# Side-chain replacements in a minibinder against a periplasmic heavy metal sensor

The target is the periplasmic heavy metal sensor from an Armatimonadota bacterium.

Target sequence: MMHKMAWLHRWEHLDLSDAQKEQLRQILFNTKKEMIRRWAEVRVAKLELKQMLMEDAPDRMRVEQAVRNIGQKKTEMGLLMANAKLDALAVLTPEQRRELHEISPHTECPEYGHKGGLAGALGEEDEEEMGEA

Starting binder: SQREKILEALKFIEELLEMIEAIEDAIDNGEPDEELLYEAYGVLERLKDTVEEIDDDDDEADEIYDAAYPLAFDLGTAAMQIILSKKS

Predicted starting complex, target first:
Amino acid sequence: MMHKMAWLHRWEHLDLSDAQKEQLRQILFNTKKEMIRRWAEVRVAKLELKQMLMEDAPDRMRVEQAVRNIGQKKTEMGLLMANAKLDALAVLTPEQRRELHEISPHTECPEYGHKGGLAGALGEEDEEEMGEA
Amino acid sequence: SQREKILEALKFIEELLEMIEAIEDAIDNGEPDEELLYEAYGVLERLKDTVEEIDDDDDEADEIYDAAYPLAFDLGTAAMQIILSKKS
């Protein structure tokens, strides 16, 4: 539990200016909007694949394309979260980024299908690597 | 068993949905609830541990992961909103 909350404390210790806080709020808002859209697209794509597989003679090429489309959309969500993290880091000063790095020595991109994606856009995910046994 | 882990994960998902709604409502009312945020992260941690024990090639496991992923994102977003609302 305590190590899962470490990222919250890292951000809390930063001395953010009002301008930085507003920039971060905009990143959060825009990312949340896009995540809602992407998640809906994944669900629709999965439904379309299920319908395609219920056909009397499903076309192999269409099925393959549908599977690839689902994977692509999930990858786009992972990139959205990674880019949001990078955008948030870019709002920070070099000193603020260094403080964040000392507590968490690297930034991880979310991997869909690997449970690491549960940490959220601005959360820290290094404990997930240590928690996998 | 695999089925027991799936049912447990669904229970945590329902708890998170309710907690996140309450957390977001508190933020909107100008009264951020940091204690409820920490409780929600505890439930998220248990959900993550449960999902990690579910076999990846099970269709129900994939649906649980897909339901849990946006909740984790929403909770992280709420956490950052609370942090940004503090005077420092």
């Amino acid at each position: 539990m305590m190590h899962k909350m470490a990222w919250l404390h890292r951000w809390e210790h930063l001395d953010l200016s009002d301008a930085q806080k507003e920039q971060l709020r905009q990143i959060l808002f825009n990312t949340k909007k896009e995540m809602i859209r992407r998640w809906a697209e994944v669900r629709v794509a999965k439904l379309e694949l299920k319908q395609m597989l219920m056909e009397d003679a499903p076309d192999r090429m269409r099925v393959e394309q549908a599977v690839r489309n689902i994977g692509q959309k999930k990858t786009e969500m992972g990139l959205l979260m990674a880019n949001a993290k990078l955008d948030a880091l870019a709002v920070l000063t070099p000193e603020q980024r260094r403080e964040l790095h000392e507590i968490s020595p690297h930034t991880e991109c979310p991997e869909y299908g690997h449970k690491g994606g549960l940490a959220g856009a601005l959360g820290e995910e290094d404990e997930e690597e240590m928690g996998e046994a | 068993s695999q089925r027991e882990k799936i049912l447990e994960a669904l229970k945590f998902i329902e708890e998170l949905l309710e907690m996140i709604e309450a957390i977001e409502d508190a933020i909107d009312n100008g009264e951020p609830d940091e204690e409820l945020l920490y409780e929600a992260y505890g439930v998220l941690e248990r959900l993550k541990d449960t999902v990690e024990e579910i076999d990846d090639d099970d269709d129900e496991a994939d649906e649980i992961y897909d339901a849990a992923y946006p909740l984790a994102f929403d909770l992280g977003t709420a956490a950052m909103q609370i942090i940004l609302s503090k005077k420092s």

All structures and binding effects here are computed, not measured.

## Design 1: F73Q+M80W

Owing to F73Q+M80W, the complex is predicted to weaken sharply. In the starting binder, our first baseline, both residues lie on helix 3: Phe73 rests against target Thr31, Lys32 and Met35, and Met80 against target Trp11, Leu28 and Leu122. The variant cannot be placed reliably. Lost hydrophobic surface at 73 or crowding at 80 could be responsible, and neither replacement is kept.

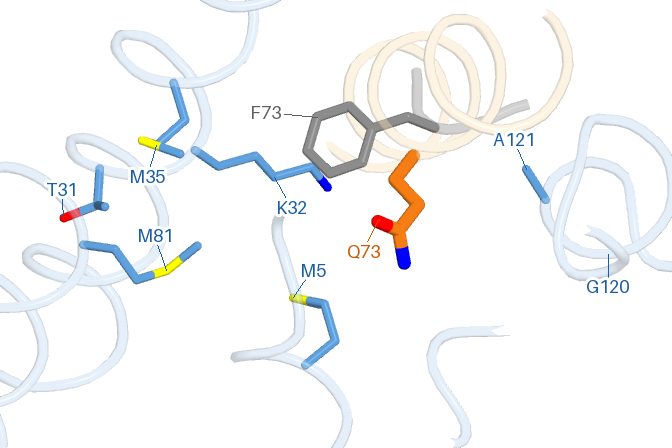
F73Q, with the old side chain gray, the new one orange and target residues, including Thr31, Lys32 and Met35, blue. Each close-up shows one of several predicted models, with close polar atoms joined by dashes; the discussion ignores those that don't recur across predictions.

## Design 2: E34R+I83V

Predicted engagement of the target intensifies with E34R+I83V. On binder helix 2, Glu34 sits near the like-charged target Glu12, whereas Arg34 forms a salt bridge with it. On helix 3, Val83 keeps the isoleucine's contacts with target Leu8 and Trp11 and adds Glu12. Turning repulsion into attraction is the likeliest benefit, although the replacements arrive together and the binder shifts, shedding some contacts elsewhere. This becomes the baseline.

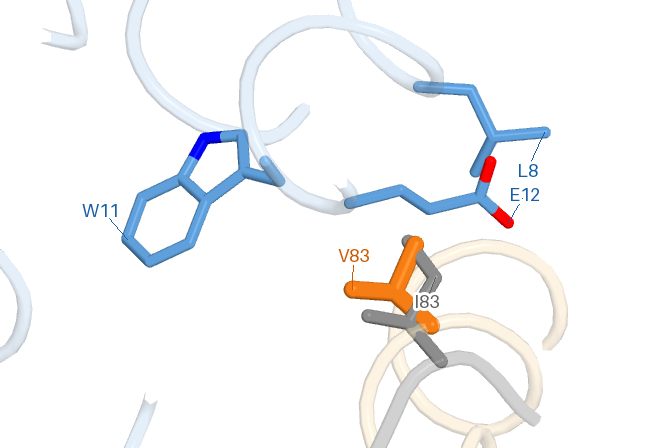
I83V beside target Leu8, Trp11 and Glu12.

## Design 3: G42W+F73S

G42W+F73S is expected to leave the binder far less able to bind. In the baseline, Gly42 on helix 2 only grazes target Met1, while Phe73 covers target Thr31, Lys32, Met35 and Met81. Serine would leave much of that surface bare and tryptophan may not fit, but without a dependable model of the complex, the cause stays open. The baseline stands.

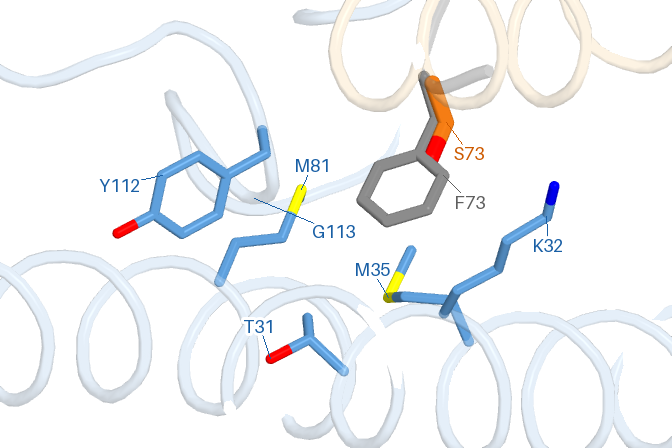
F73S superimposed on the baseline pose, near target Thr31, Lys32, Met35 and Met81.

## Design 4: F73N

F73N greatly weakens predicted binding. The ring spanning target Thr31, Lys32, Met35 and Met81 gives way to a small polar amide, and no convincing binding mode emerges. This single replacement suggests that the present baseline depends on nonpolar packing here, so Phe73 stays.

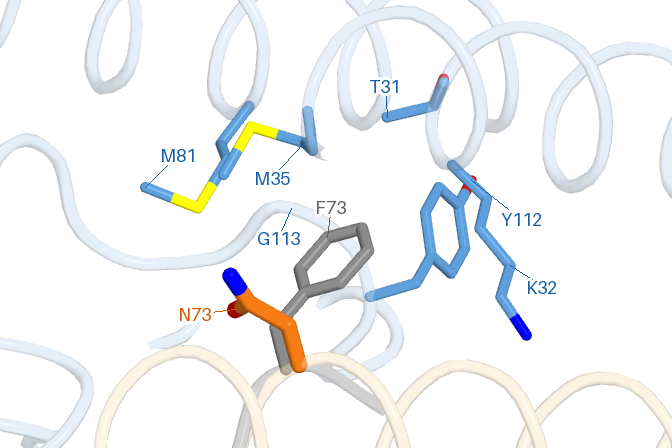
F73N overlaid on the baseline pose, facing target Thr31, Lys32, Met35 and Met81.

## Design 5: F73M+K86N

With F73M+K86N, computed affinity falls steeply, and the binder's placement becomes uncertain. Methionine is hydrophobic but lacks the broad, rigid face that Phe73 presents to the patch around target Met35. Binder Lys86, in the terminal loop, hydrogen-bonds to target Glu12 and Lys21 in the baseline, so its loss may also matter. Both replacements are dropped.

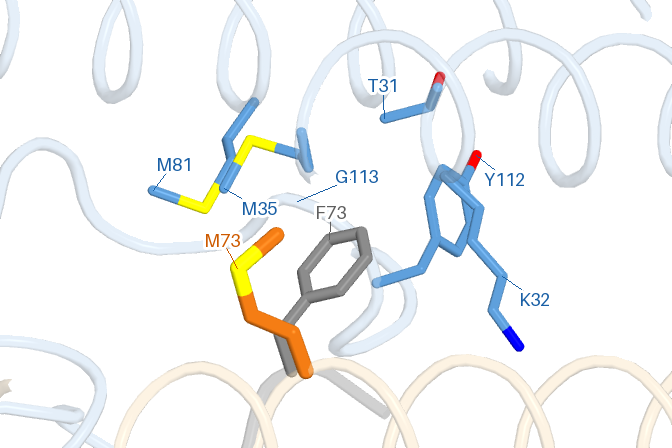
F73M set onto the baseline pose, with target Thr31, Lys32, Met35 and Met81.

## Design 6: Y38E+T77I

Once Y38E+T77I goes in, the baseline is predicted to be outperformed. On helix 2, Glu38 only brushes target Met5, where the tyrosine makes firm contact. On helix 3, Ile77 lightly touches target Leu28 and Lys32, as the threonine does, and just reaches Leu122. Binder Ala79 gains target Leu8, while binder Tyr69 loses target Met35. Isoleucine may suit these aliphatic neighbours, but the contacts do not clearly explain the gain. Both replacements carry forward.

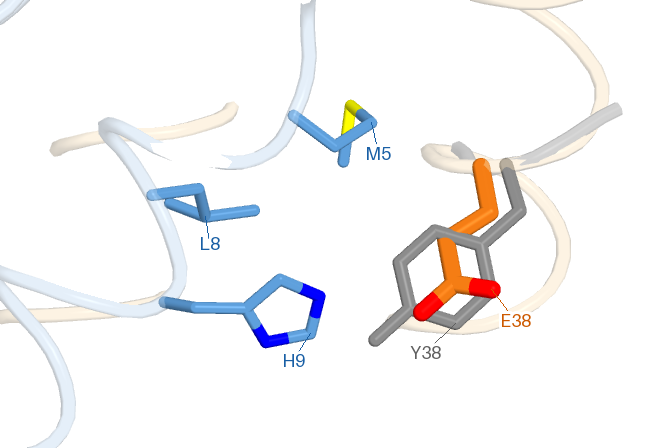
Y38E near target Met5, Leu8 and His9.

## Design 7: E45K+L84I

Owing to E45K+L84I, the modelled complex weakens. At the end of helix 3, Leu84 nestles among target Lys21, Leu24 and Arg25, with a backbone hydrogen bond to Arg25. Ile84 loses that bond and the Lys21 contact, perhaps because its branching fits less well. Lys45 on helix 2 also has less contact with target Met1 than the glutamate does, so either replacement may contribute. Neither is retained.

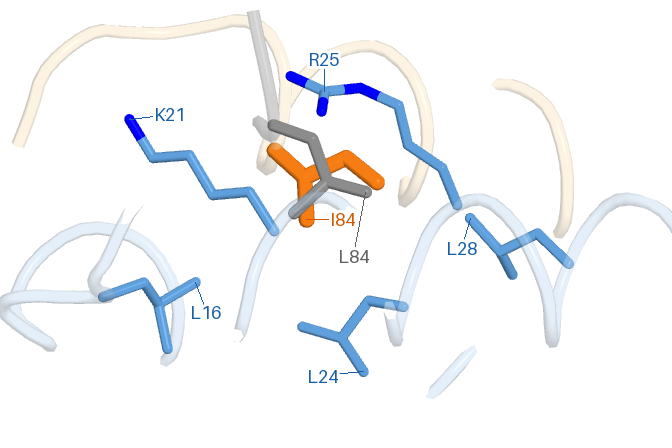
L84I among target Lys21, Leu24 and Arg25.

## Design 8: R34G+F73L

Predicted engagement by the R34G+F73L variant wanes drastically. Gly34 gives up the arginine's packing against target Leu8, hydrogen bond to His9 and salt bridge with Glu12, and glycine may also destabilize the helix. Binder Leu73 holds target Met35 and Met81 but releases Thr31 and Lys32, and the binder moves. Two anchors appear to suffer at once, and the baseline remains.

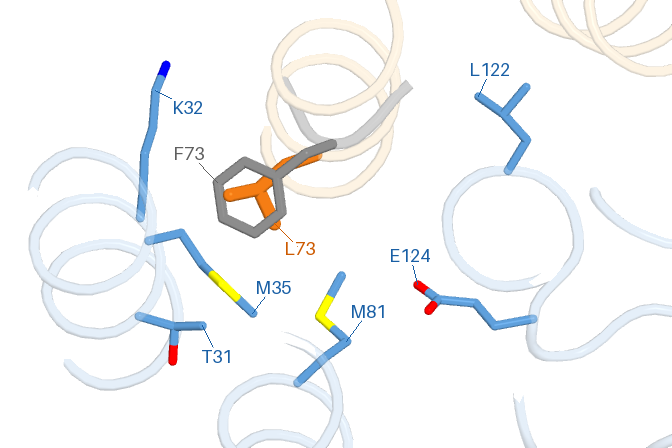
F73L with target Thr31, Lys32, Met35 and Met81.

## Design 9: K48Y+L84E

K48Y+L84E is expected to leave the binder much less able to bind, with no trustworthy docked arrangement. Lys48 on helix 2 has no persistent target contact to lose, so suspicion falls on Glu84. It puts a charge where leucine meets target Leu24, and the neighbouring Lys21 and Arg25 apparently do not compensate. The pair is discarded.

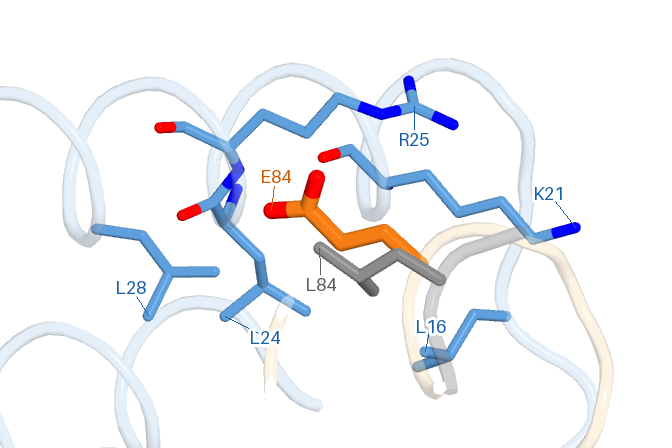
L84E superimposed on the baseline pose, beside target Lys21, Leu24 and Arg25.

## Design 10: Y41E+G76E

Y41E+G76E weakens computed binding. Glu41 on helix 2 keeps the tyrosine's contact with target Met5. On helix 3, where Gly76 scarcely reaches the target, Glu76 meets target Met81 and pairs with Lys85. However, the binder shifts and its Phe73 leaves target Thr31 and Lys32, which may cost more than the salt bridge repays. The baseline is unchanged.

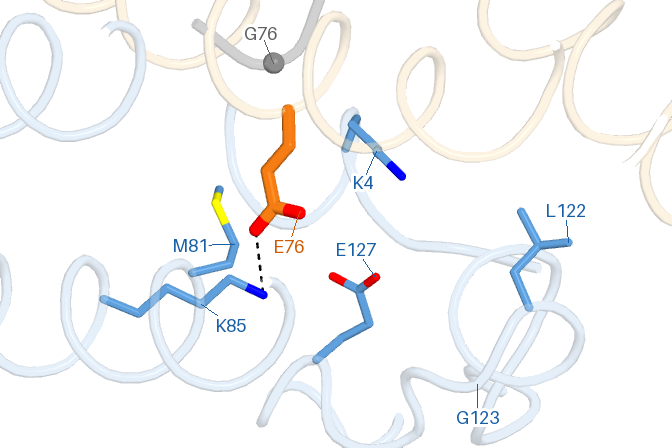
G76E near target Met81 and Lys85.

## Design 11: L37A+L84Y

With L37A+L84Y, predicted affinity drops heavily, and no reliable complex is found. Binder Leu37 on helix 2 only skims target Met5 and Leu8, though it may support the binder's own fold. Tyr84 may be too bulky for the leucine's niche among target Lys21, Leu24 and Arg25. Both leucines stay.

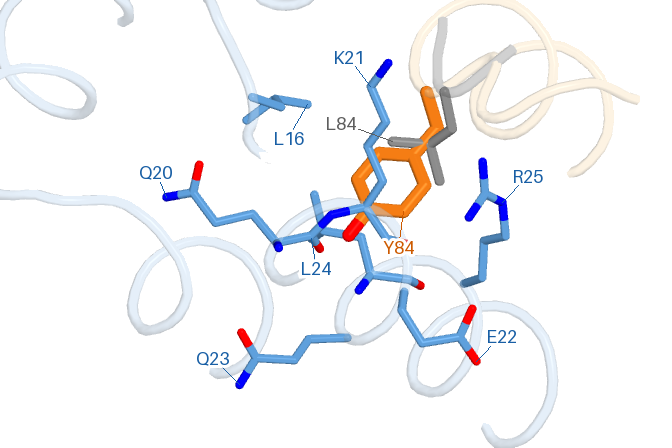
L84Y overlaid on the baseline pose, with target Lys21, Leu24 and Arg25.

## Design 12: P70Y

Once P70Y is made, the baseline is expected to be surpassed as a binder. Pro70 contacts target Trp39, while Tyr70 reaches both Trp39 and Met35. Binder Tyr69 relinquishes target Trp39, but salt bridges form from binder Asp62 and Asp66 to target Lys74, and from binder Glu63 to target Lys46. The ring probably covers this hydrophobic patch better, and removing proline may regularize helix 3. This is the new baseline.

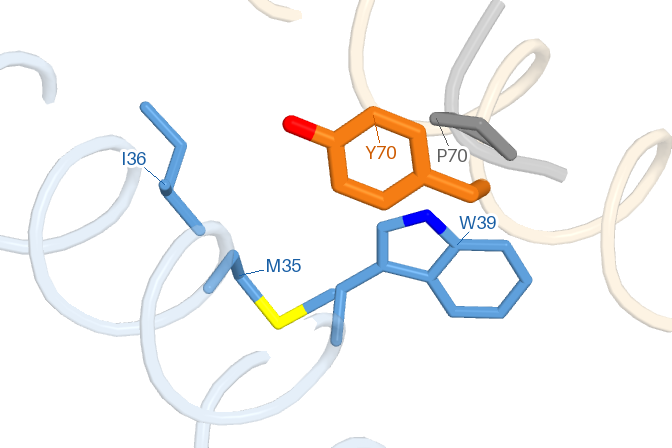
P70Y beside target Met35, Ile36 and Trp39.

## Design 13: G42I+K48R

With G42I+K48R, the predicted complex stays about as strong as before. On helix 2, Ile42 lies against target Met1, whereas glycine only grazes target Lys4. Arg48 trades the lysine's contact with target Leu118 in this baseline for Lys115 and a salt bridge to Glu124. These partners lie toward the target's chain ends, where mobility may make contacts worth little. The pair is not adopted.

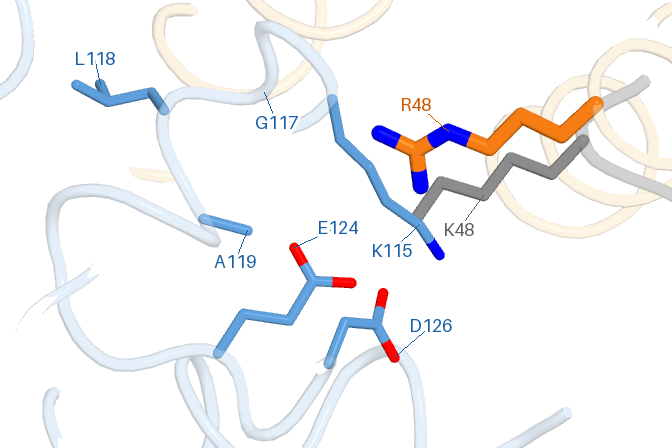
K48R near target Lys115, Leu118 and Glu124.

## Design 14: E63D+I77V

Modelled engagement by the E63D+I77V variant persists essentially unchanged. Asp63 on helix 3 keeps the salt bridge to target Lys46 and adds Lys50. The smaller Val77 loosens the isoleucine's packing against target Leu28 and Leu122, and binder Lys86 loses a salt bridge to target Glu12. Gains and losses may cancel, and the baseline holds.

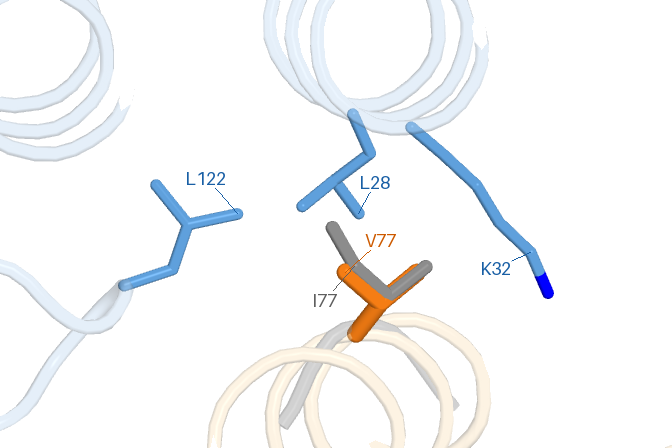
I77V with target Leu28, Lys32 and Leu122.

## Design 15: F73N+D74M

F73N+D74M is predicted to leave the binder better able to bind. Asn73 retains target Met35 and Met81 but loses Thr31 and Lys32. Next to it, Met74 exchanges the aspartate's salt bridge to target Lys32 for packing against Lys32 and Ile36. Binder Ile77 picks up target Thr31 and Lys32, and binder Ala67 gains target Trp39.

Neighbours thus seem to take over the ring's job, which could explain the contrast with design 4. Met74 is a plausible contributor, but it is never tested alone, and the baseline has also acquired Glu38, Tyr70 and Ile77 since then. Both replacements are kept.

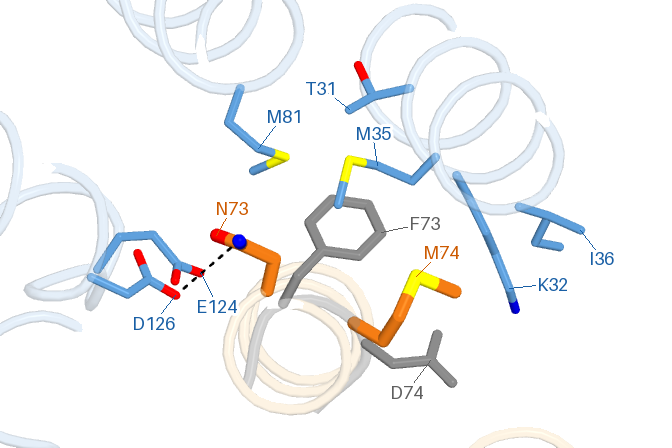
F73N+D74M facing target Thr31, Lys32, Met35, Ile36 and Met81.

## Design 16: E63D+K86L

E63D+K86L leaves predicted binding about the same. Asp63 again pairs with target Lys50 as well as Lys46. Binder Lys86 by now only brushes target Lys21, and Leu86 makes no lasting contact. The extra salt bridge brings no evident net benefit, and the baseline stays.

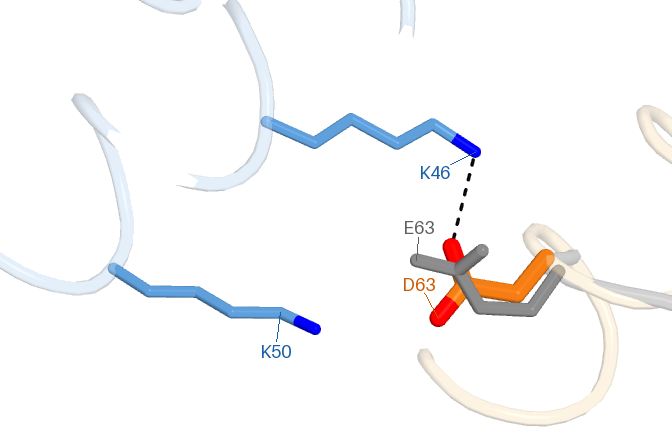
E63D beside target Lys46 and Lys50.

## The final design

The best binder is design 15, carrying E34R+Y38E+P70Y+F73N+D74M+T77I+I83V. It is predicted to bind far better than the start, with a confidently modelled interface.

Final sequence: SQREKILEALKFIEELLEMIEAIEDAIDNGEPDRELLEEAYGVLERLKDTVEEIDDDDDEADEIYDAAYYLANMLGIAAMQIVLSKKS

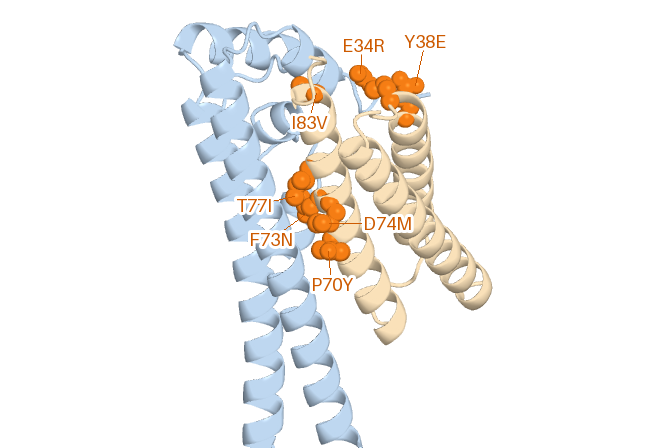
The final complex, with the target pale blue, the binder pale orange and side chains that differ from the start as orange spheres.

## What this target wants

The predictions favor a largely nonpolar face along binder helix 3. Tyr70 covers target Met35 and Trp39, Met74 and Ile77 span the target helix from Leu28 to Ile36, and Ala79, Met80 and Val83 meet the patch of target Trp7, Leu8 and Trp11. Leucine is preferred at binder position 84: every design replacing it fares worse, though each carries a second change.

Complementary charges flank this face, with binder Arg34 opposite target Glu12, and acids at binder positions 62, 63 and 66 opposite target Lys46 and Lys74.

The models argue against an acid at binder position 34, and against removing Phe73 unless neighbours cover the surface around target Thr31 and Lys32. They give little reason to chase contacts near the target's chain ends, or to add salt bridges at the expense of central packing.